# Nanobody mutations at a helical face of a TIGR01741 family protein

The nanobody covers a largely helical surface of its target, a bacterial TIGR01741 family protein. Aromatic and methionine side chains lie among acidic and polar ones, beside a glycine-containing loop that leads into a strand.

Target sequence: MTFEEKQSEMYNKIANEISGMIPVEWEKVYTIAYLDDEGGEVVFNYTKPGSDELNYYTDISRDYNISEKIFDDLWMNLYYLFMNLRDLFK

Starting nanobody: EVQLLESGGGEVQPGGSLRLSCAASGFAVSDYYMSWYRQAPGKQREWVSVIQPSGTILYAESVKGRFTISRDNAKNTLYLQMSSLRAEDTAVYYCAKANIIRLRVSFYWGQGTLVTVKP

Folding the sequences together gives this model.
Amino acid sequence: MTFEEKQSEMYNKIANEISGMIPVEWEKVYTIAYLDDEGGEVVFNYTKPGSDELNYYTDISRDYNISEKIFDDLWMNLYYLFMNLRDLFK
Amino acid sequence: EVQLLESGGGEVQPGGSLRLSCAASGFAVSDYYMSWYRQAPGKQREWVSVIQPSGTILYAESVKGRFTISRDNAKNTLYLQMSSLRAEDTAVYYCAKANIIRLRVSFYWGQGTLVTVKP
């Protein structure tokens, strides 16, 4: 598998994971990871169809009555996908 | 008090195998995201693998198919079975316990165990 094929596969896995964490229809997603040797954070915010208003990933569990434990588990999957992506560019 | 003690490192030929262990105390390994990291000389610490409380496992692409993470909840011990070892796997390997606070992760680290893959 080439570097570009691995990169594309990783982007698709990340996109699929984020899509599964947003329990409503969405139009755009903005995502970024802040990763260092001590840990990190992954942010993803989204818009709903027909709106430019940003909806924050930190509000999803509250707004849609999703267990924080379940949401944290999904978020950790995303965190490690970004770790894999970062390590691909090392 | 949280403690992580890695063992099982050593010298091995290319293509060889090693099994690393991480004895944990102060918490149950089954309740936390437990992971392996490694650091080669002069490089940043690199994620290797994680096992989640649910039993879900993820691997770094560079070790997928060659390394297997596991845990023994009765012994409160995390394992990394390494096979098809290459020179690039030479590093100090660290066991880590993840702490998740408000969708941010940080780690408690063990002392590390050295793996050297020699020609």

All structures here are models, and every effect on binding is computed rather than measured. Residues are numbered sequentially along each chain. Each variant is built from and compared with the reference, the best design so far, which is initially the starting nanobody.

## L to M at position 58, Y to T at 59, L to V at 103

In CDR2, L58 rests on target Y80 and Y59 grazes target N84, while L103 in CDR3 lies against target Y57, T58, F71 and W75. Mutating all three is predicted to destabilize the complex. No reliable pose emerges, and the loss cannot be assigned to any one mutation.

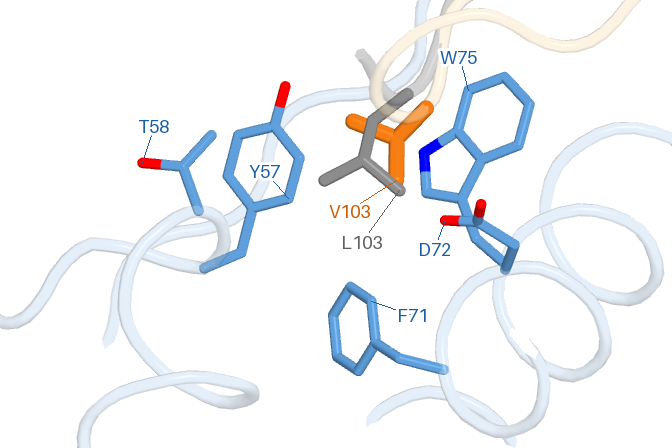
L to V at position 103 near target Y57, F71 and W75, with the old side chain gray, the new one orange and target residues blue. Here and below, any dashes link polar atoms that lie close in one sampled model; the text counts only contacts that most of the models share.

## Y to K at position 33

Y33 in CDR1 hydrogen-bonds to target D73 and leans on M76. With lysine, predicted binding is weaker. The binding geometry is uncertain, but a positive charge near the target's aspartates apparently cannot replace the ring.

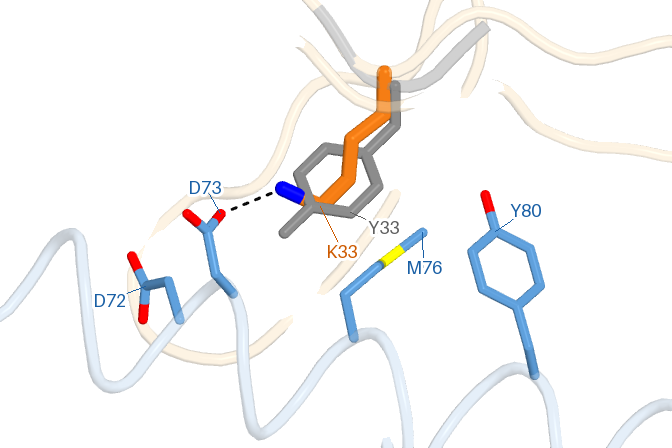
Y to K at position 33 near target D72, D73 and M76.

## L to F at position 103

Binder L103 meets the largely aromatic patch of target Y57, T58, F71 and W75. Phenylalanine is predicted to be neutral, so leucine stays. The ring reaches the same partners. Binder R102 gains salt bridges to target E68 and D72, perhaps offset by lost packing between binder V105 and target G39 and G40.

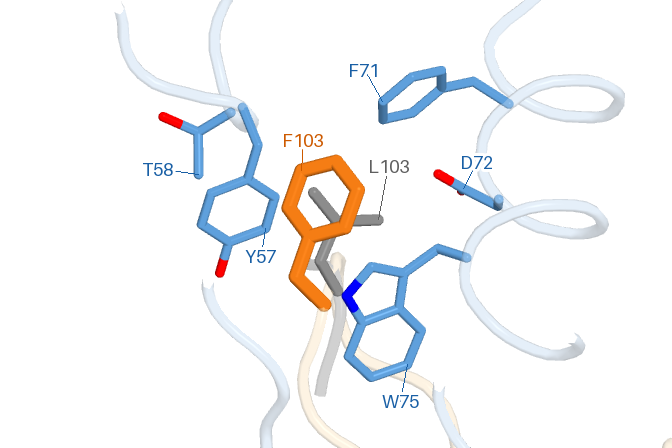
L to F at position 103 beside target Y57, T58, F71 and W75.

## I to L at position 100

I100 in CDR3 contacts target M76. Predicted binding is improved with leucine, and this variant becomes the reference. L100 touches target D72 and W75 as well as M76, suggesting that moving the branch farther from the backbone fits the same volume better against the helix.

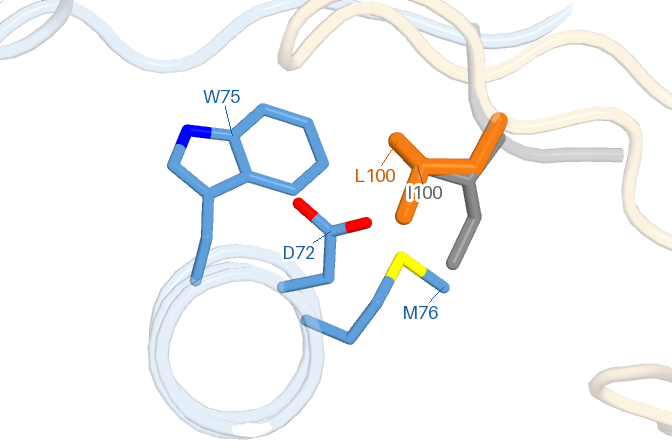
I to L at position 100 with target D72, W75 and M76.

## I to T at position 57, V to A at 105, F to L at 107

I57 in CDR2 has no steady partner. In CDR3, V105 nestles among target G39, G40, W75, M76 and Y79, with a backbone hydrogen bond to G40, and F107 touches target G39 and Y79. Together the mutations leave predicted binding essentially unchanged, and none is kept.

A105 retains the backbone bond but packs only against target W75 and Y79. New hydrogen bonds, including one between the backbones of L107 and target E38, may compensate.

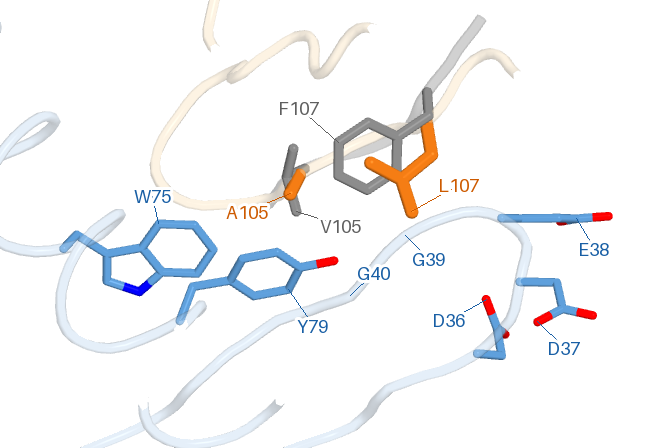
V to A at position 105 and F to L at position 107 near target E38, G39, G40 and Y79.

## V to A at position 105

Here only V105 changes, at its seat between the target's glycines and helix. Alanine alone is predicted to be deleterious and yields no dependable pose. Valine's methyl groups probably supply useful packing, whose loss the accompanying mutations mask in the previous variant.

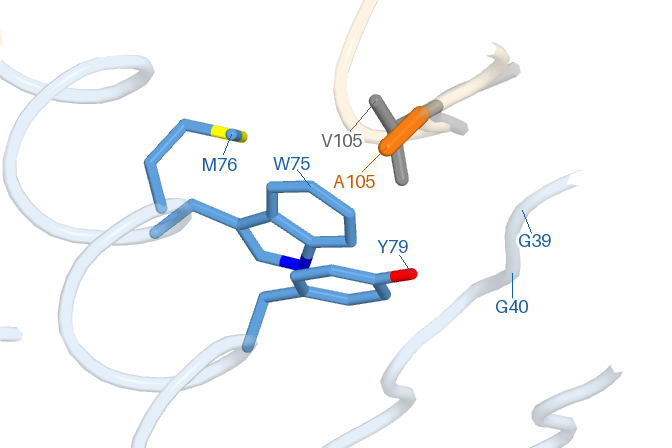
V to A at position 105 among target G39, G40, W75, M76 and Y79.

## V to W at position 105

The same valine, next to target G40, W75 and Y79, becomes tryptophan. Predicted binding is far weaker. The complex cannot be modeled with confidence, but the indole is plausibly too large where the two backbones approach so closely.

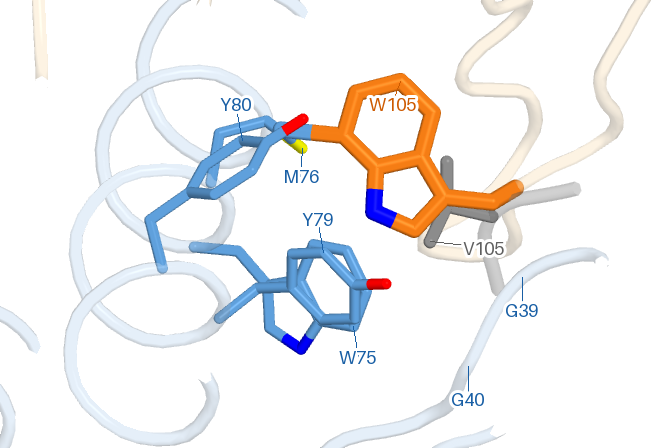
V to W at position 105 near target G40, W75, M76 and Y79.

## Q to F at position 52

Q52 in CDR2 hydrogen-bonds to target N77. Phenylalanine is predicted to stabilize the complex greatly and enters the reference. Its ring spreads across target D73, M76, N77 and Y80, while binder S54 gains a hydrogen bond to D73. Broad packing on the helix seems to outweigh the lost polar contact.

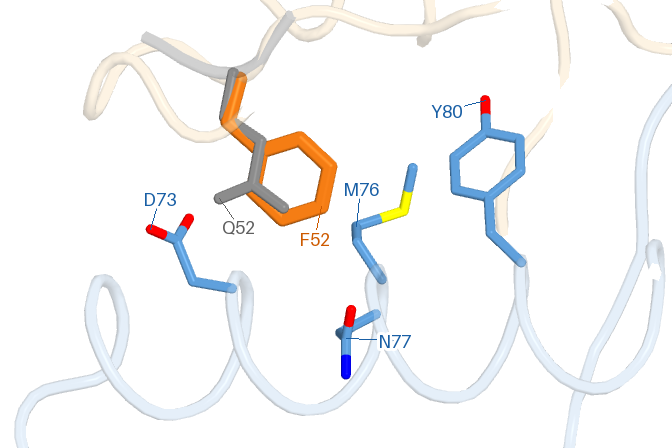
Q to F at position 52 with target D73, M76, N77 and Y80.

## F to Y at position 52, A to V at 98, F to L at 107

F52 covers that helical patch, A98 in CDR3 makes no lasting contact, and F107 lies against target G39 and Y79. Predicted binding is stronger, and all three mutations are carried forward.

Y52 retains most of the ring packing and adds hydrogen bonds to target N77 and the backbone of M76 and N77. V98 brushes target M76 and Y80, and L107 again forms a backbone bond with target E38. The added hydrogen bonds are a plausible cause, although no mutation's share is isolated.

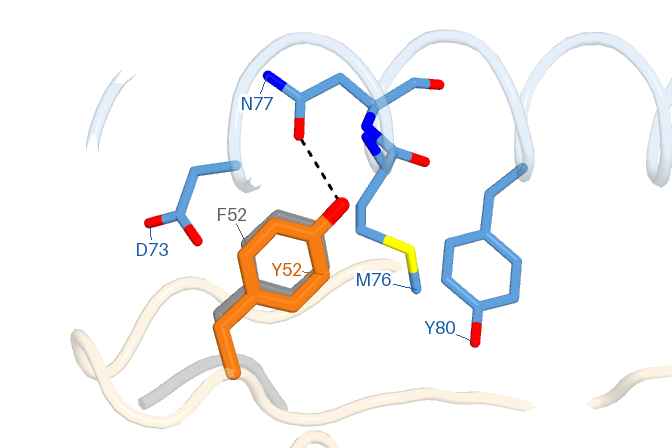
F to Y at position 52 with target D73, M76, N77 and Y80.

## L to Q at position 58

Binder L58 sits against target Y80. Glutamine leaves predicted binding about the same, and the reference stands. Q58 hydrogen-bonds to target N77 instead, in what looks like an even exchange.

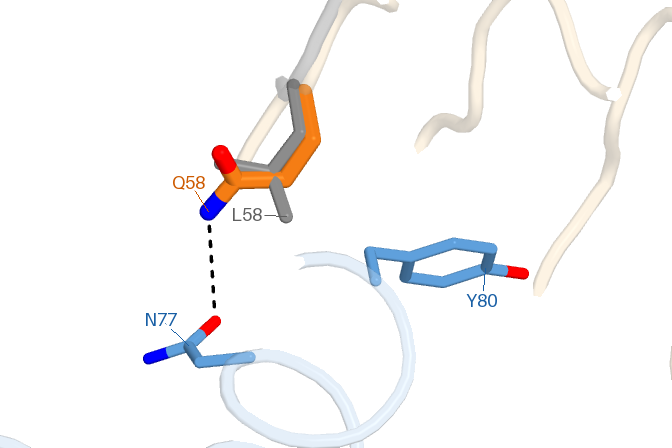
L to Q at position 58 beside target N77 and Y80.

## S to K at position 35

S35 in CDR1 only just reaches target Y80. Lysine is predicted to be strongly deleterious. It merely skims target Y80 and M83, while binder Y37 loses its packing with M83, and binder Y52 loses both its packing with Y80 and its bond to the M76 backbone. A long, charged chain probably crowds these neighbors on a nonpolar surface.

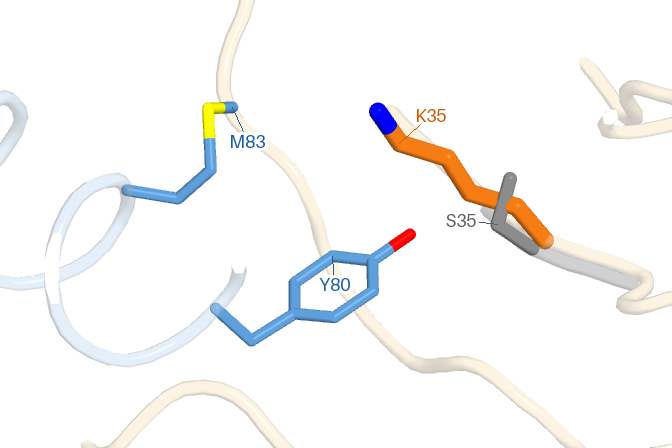
S to K at position 35 near target Y80 and M83.

## A to T at position 28

A28 in CDR1 has no stable contact with the target. Predicted binding is unchanged by threonine, which is not retained. T28 also finds no partner, consistent with a position outside the interface.

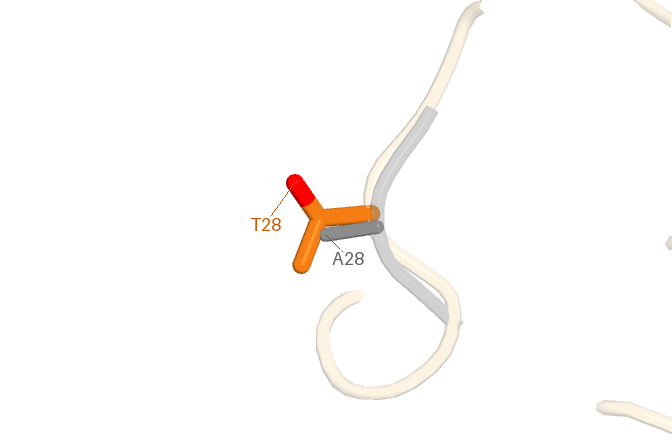
A to T at position 28, with no target residue near enough to draw.

## Y to W at position 33

Binder Y33 still engages target D73 and M76. Tryptophan is predicted to be neutral, so tyrosine remains. W33 gives up the hydrogen bond but lies against target D72 and M76. Taken with the lysine variant, this suggests that an aromatic surface matters more than the hydroxyl.

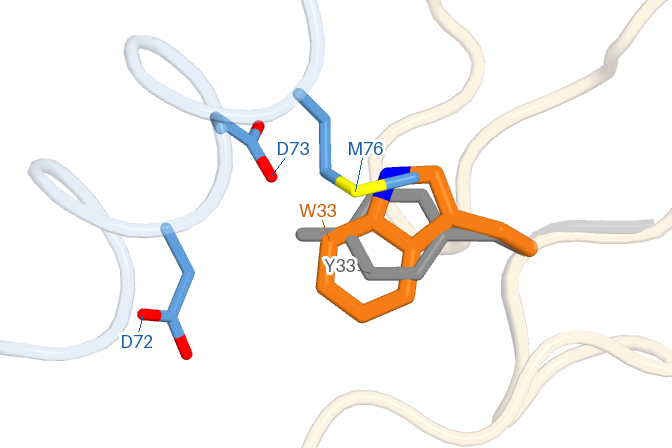
Y to W at position 33 with target D72, D73 and M76.

## L to R at position 100

Binder L100 fits against target D72, W75 and M76. With arginine, predicted binding is reduced. R100 forms a salt bridge to D72 and keeps W75 but leaves M76, and binder L103 loses target Y57 and F71. The charge pair seemingly cannot repay the lost hydrophobic packing.

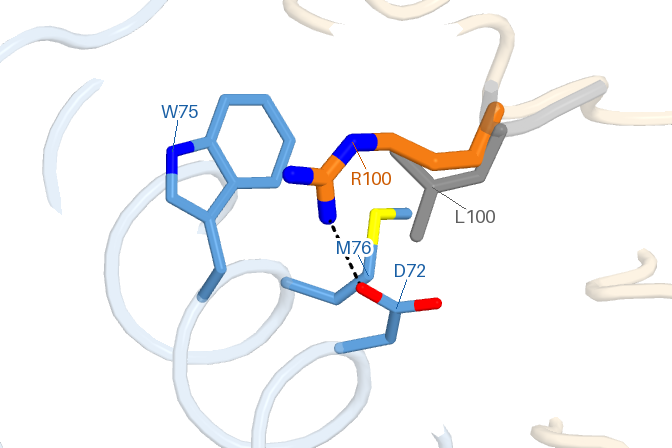
L to R at position 100 with target D72, W75 and M76.

## V to D at position 105

In the current reference, V105 touches target G39, W75, M76 and Y79 and bonds to the G40 backbone. Aspartate is predicted to destabilize the complex. It adds hydrogen bonds to target G40 and Y79 but loses W75 and M76, and burying its charge likely costs more than those bonds return.

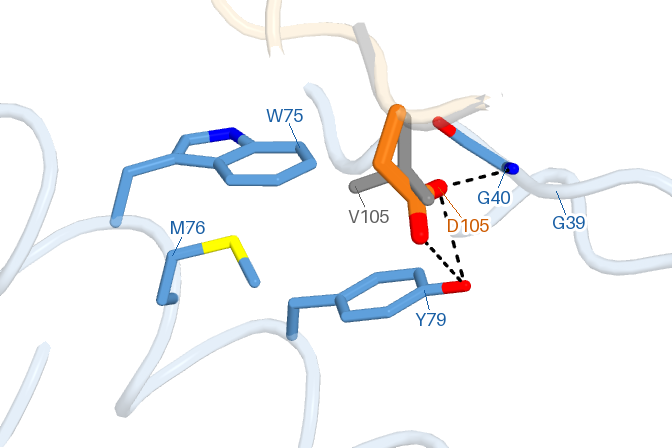
V to D at position 105 among target G39, G40, W75, M76 and Y79.

## Y to E at position 33, R to Q at 104, S to N at 106

Y33 contacts target D73 and M76. In CDR3, R104 forms a salt bridge with target E41, and S106 lightly touches target E38 and G39. Predicted binding falls sharply with the three mutations, and no trustworthy pose results. Losing the ring and making the binder more negative against an acidic surface could both contribute.

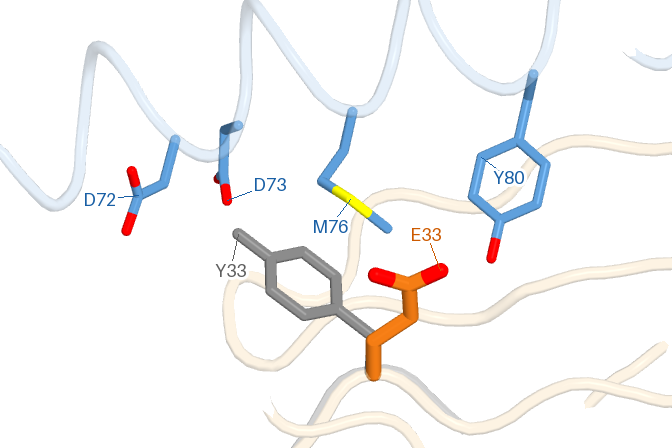
Y to E at position 33, overlaid on the reference pose, near target D72, D73 and M76.

## L to K at position 58

L58, which contacts target Y80, now becomes lysine. The mutation is predicted to be neutral and is not adopted. K58 only brushes target N77, so the leucine's packing appears dispensable.

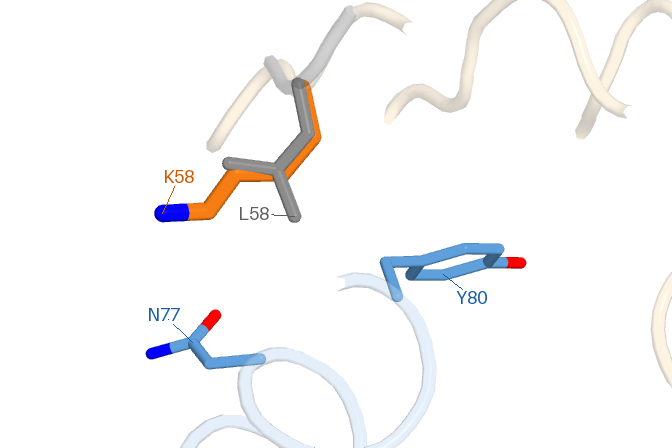
L to K at position 58 beside target N77 and Y80.

## The resulting design

The best design overall combines Q to Y at position 52, A to V at 98, I to L at 100 and F to L at 107. Its interface is modeled with confidence, and its predicted binding is far stronger than that of the starting nanobody.

Final sequence: EVQLLESGGGEVQPGGSLRLSCAASGFAVSDYYMSWYRQAPGKQREWVSVIYPSGTILYAESVKGRFTISRDNAKNTLYLQMSSLRAEDTAVYYCAKVNLIRLRVSLYWGQGTLVTVKP

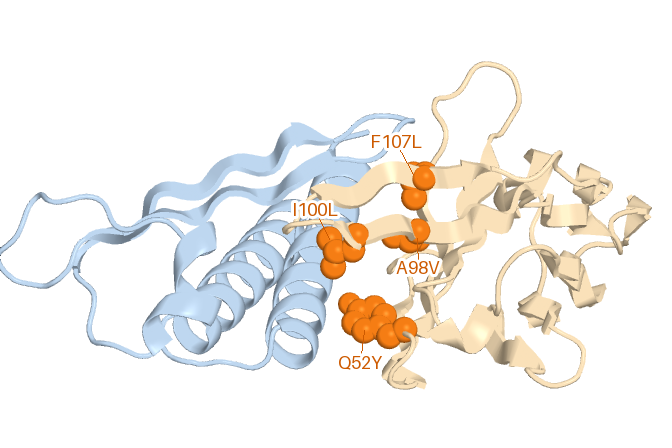
The final complex, with the target pale blue, the binder pale orange and side chains that differ from the start as orange spheres.

## What the target wants from a binder

The predictions favor close, uncharged packing around target W75, M76, Y79 and Y80. On the binder, this means aromatic rings at 52 and 33, leucine at 100, leucine or phenylalanine at 103, and a compact valine at 105. Framework Y37 and W47 extend the modeled contact to target M83. Hydrogen bonds appear most useful when they accompany packing, as with binder Y52 and the backbone of L107, although these are favored only as a set with V98.

Binder positions 28 and 58 tolerate the polar residues tried. The predictions disfavor lysine at 33 or 35, shrinking 105 on its own or greatly enlarging it, and exchanging hydrophobic contact for charge at 100 or 105, even when a new salt bridge or hydrogen bond forms.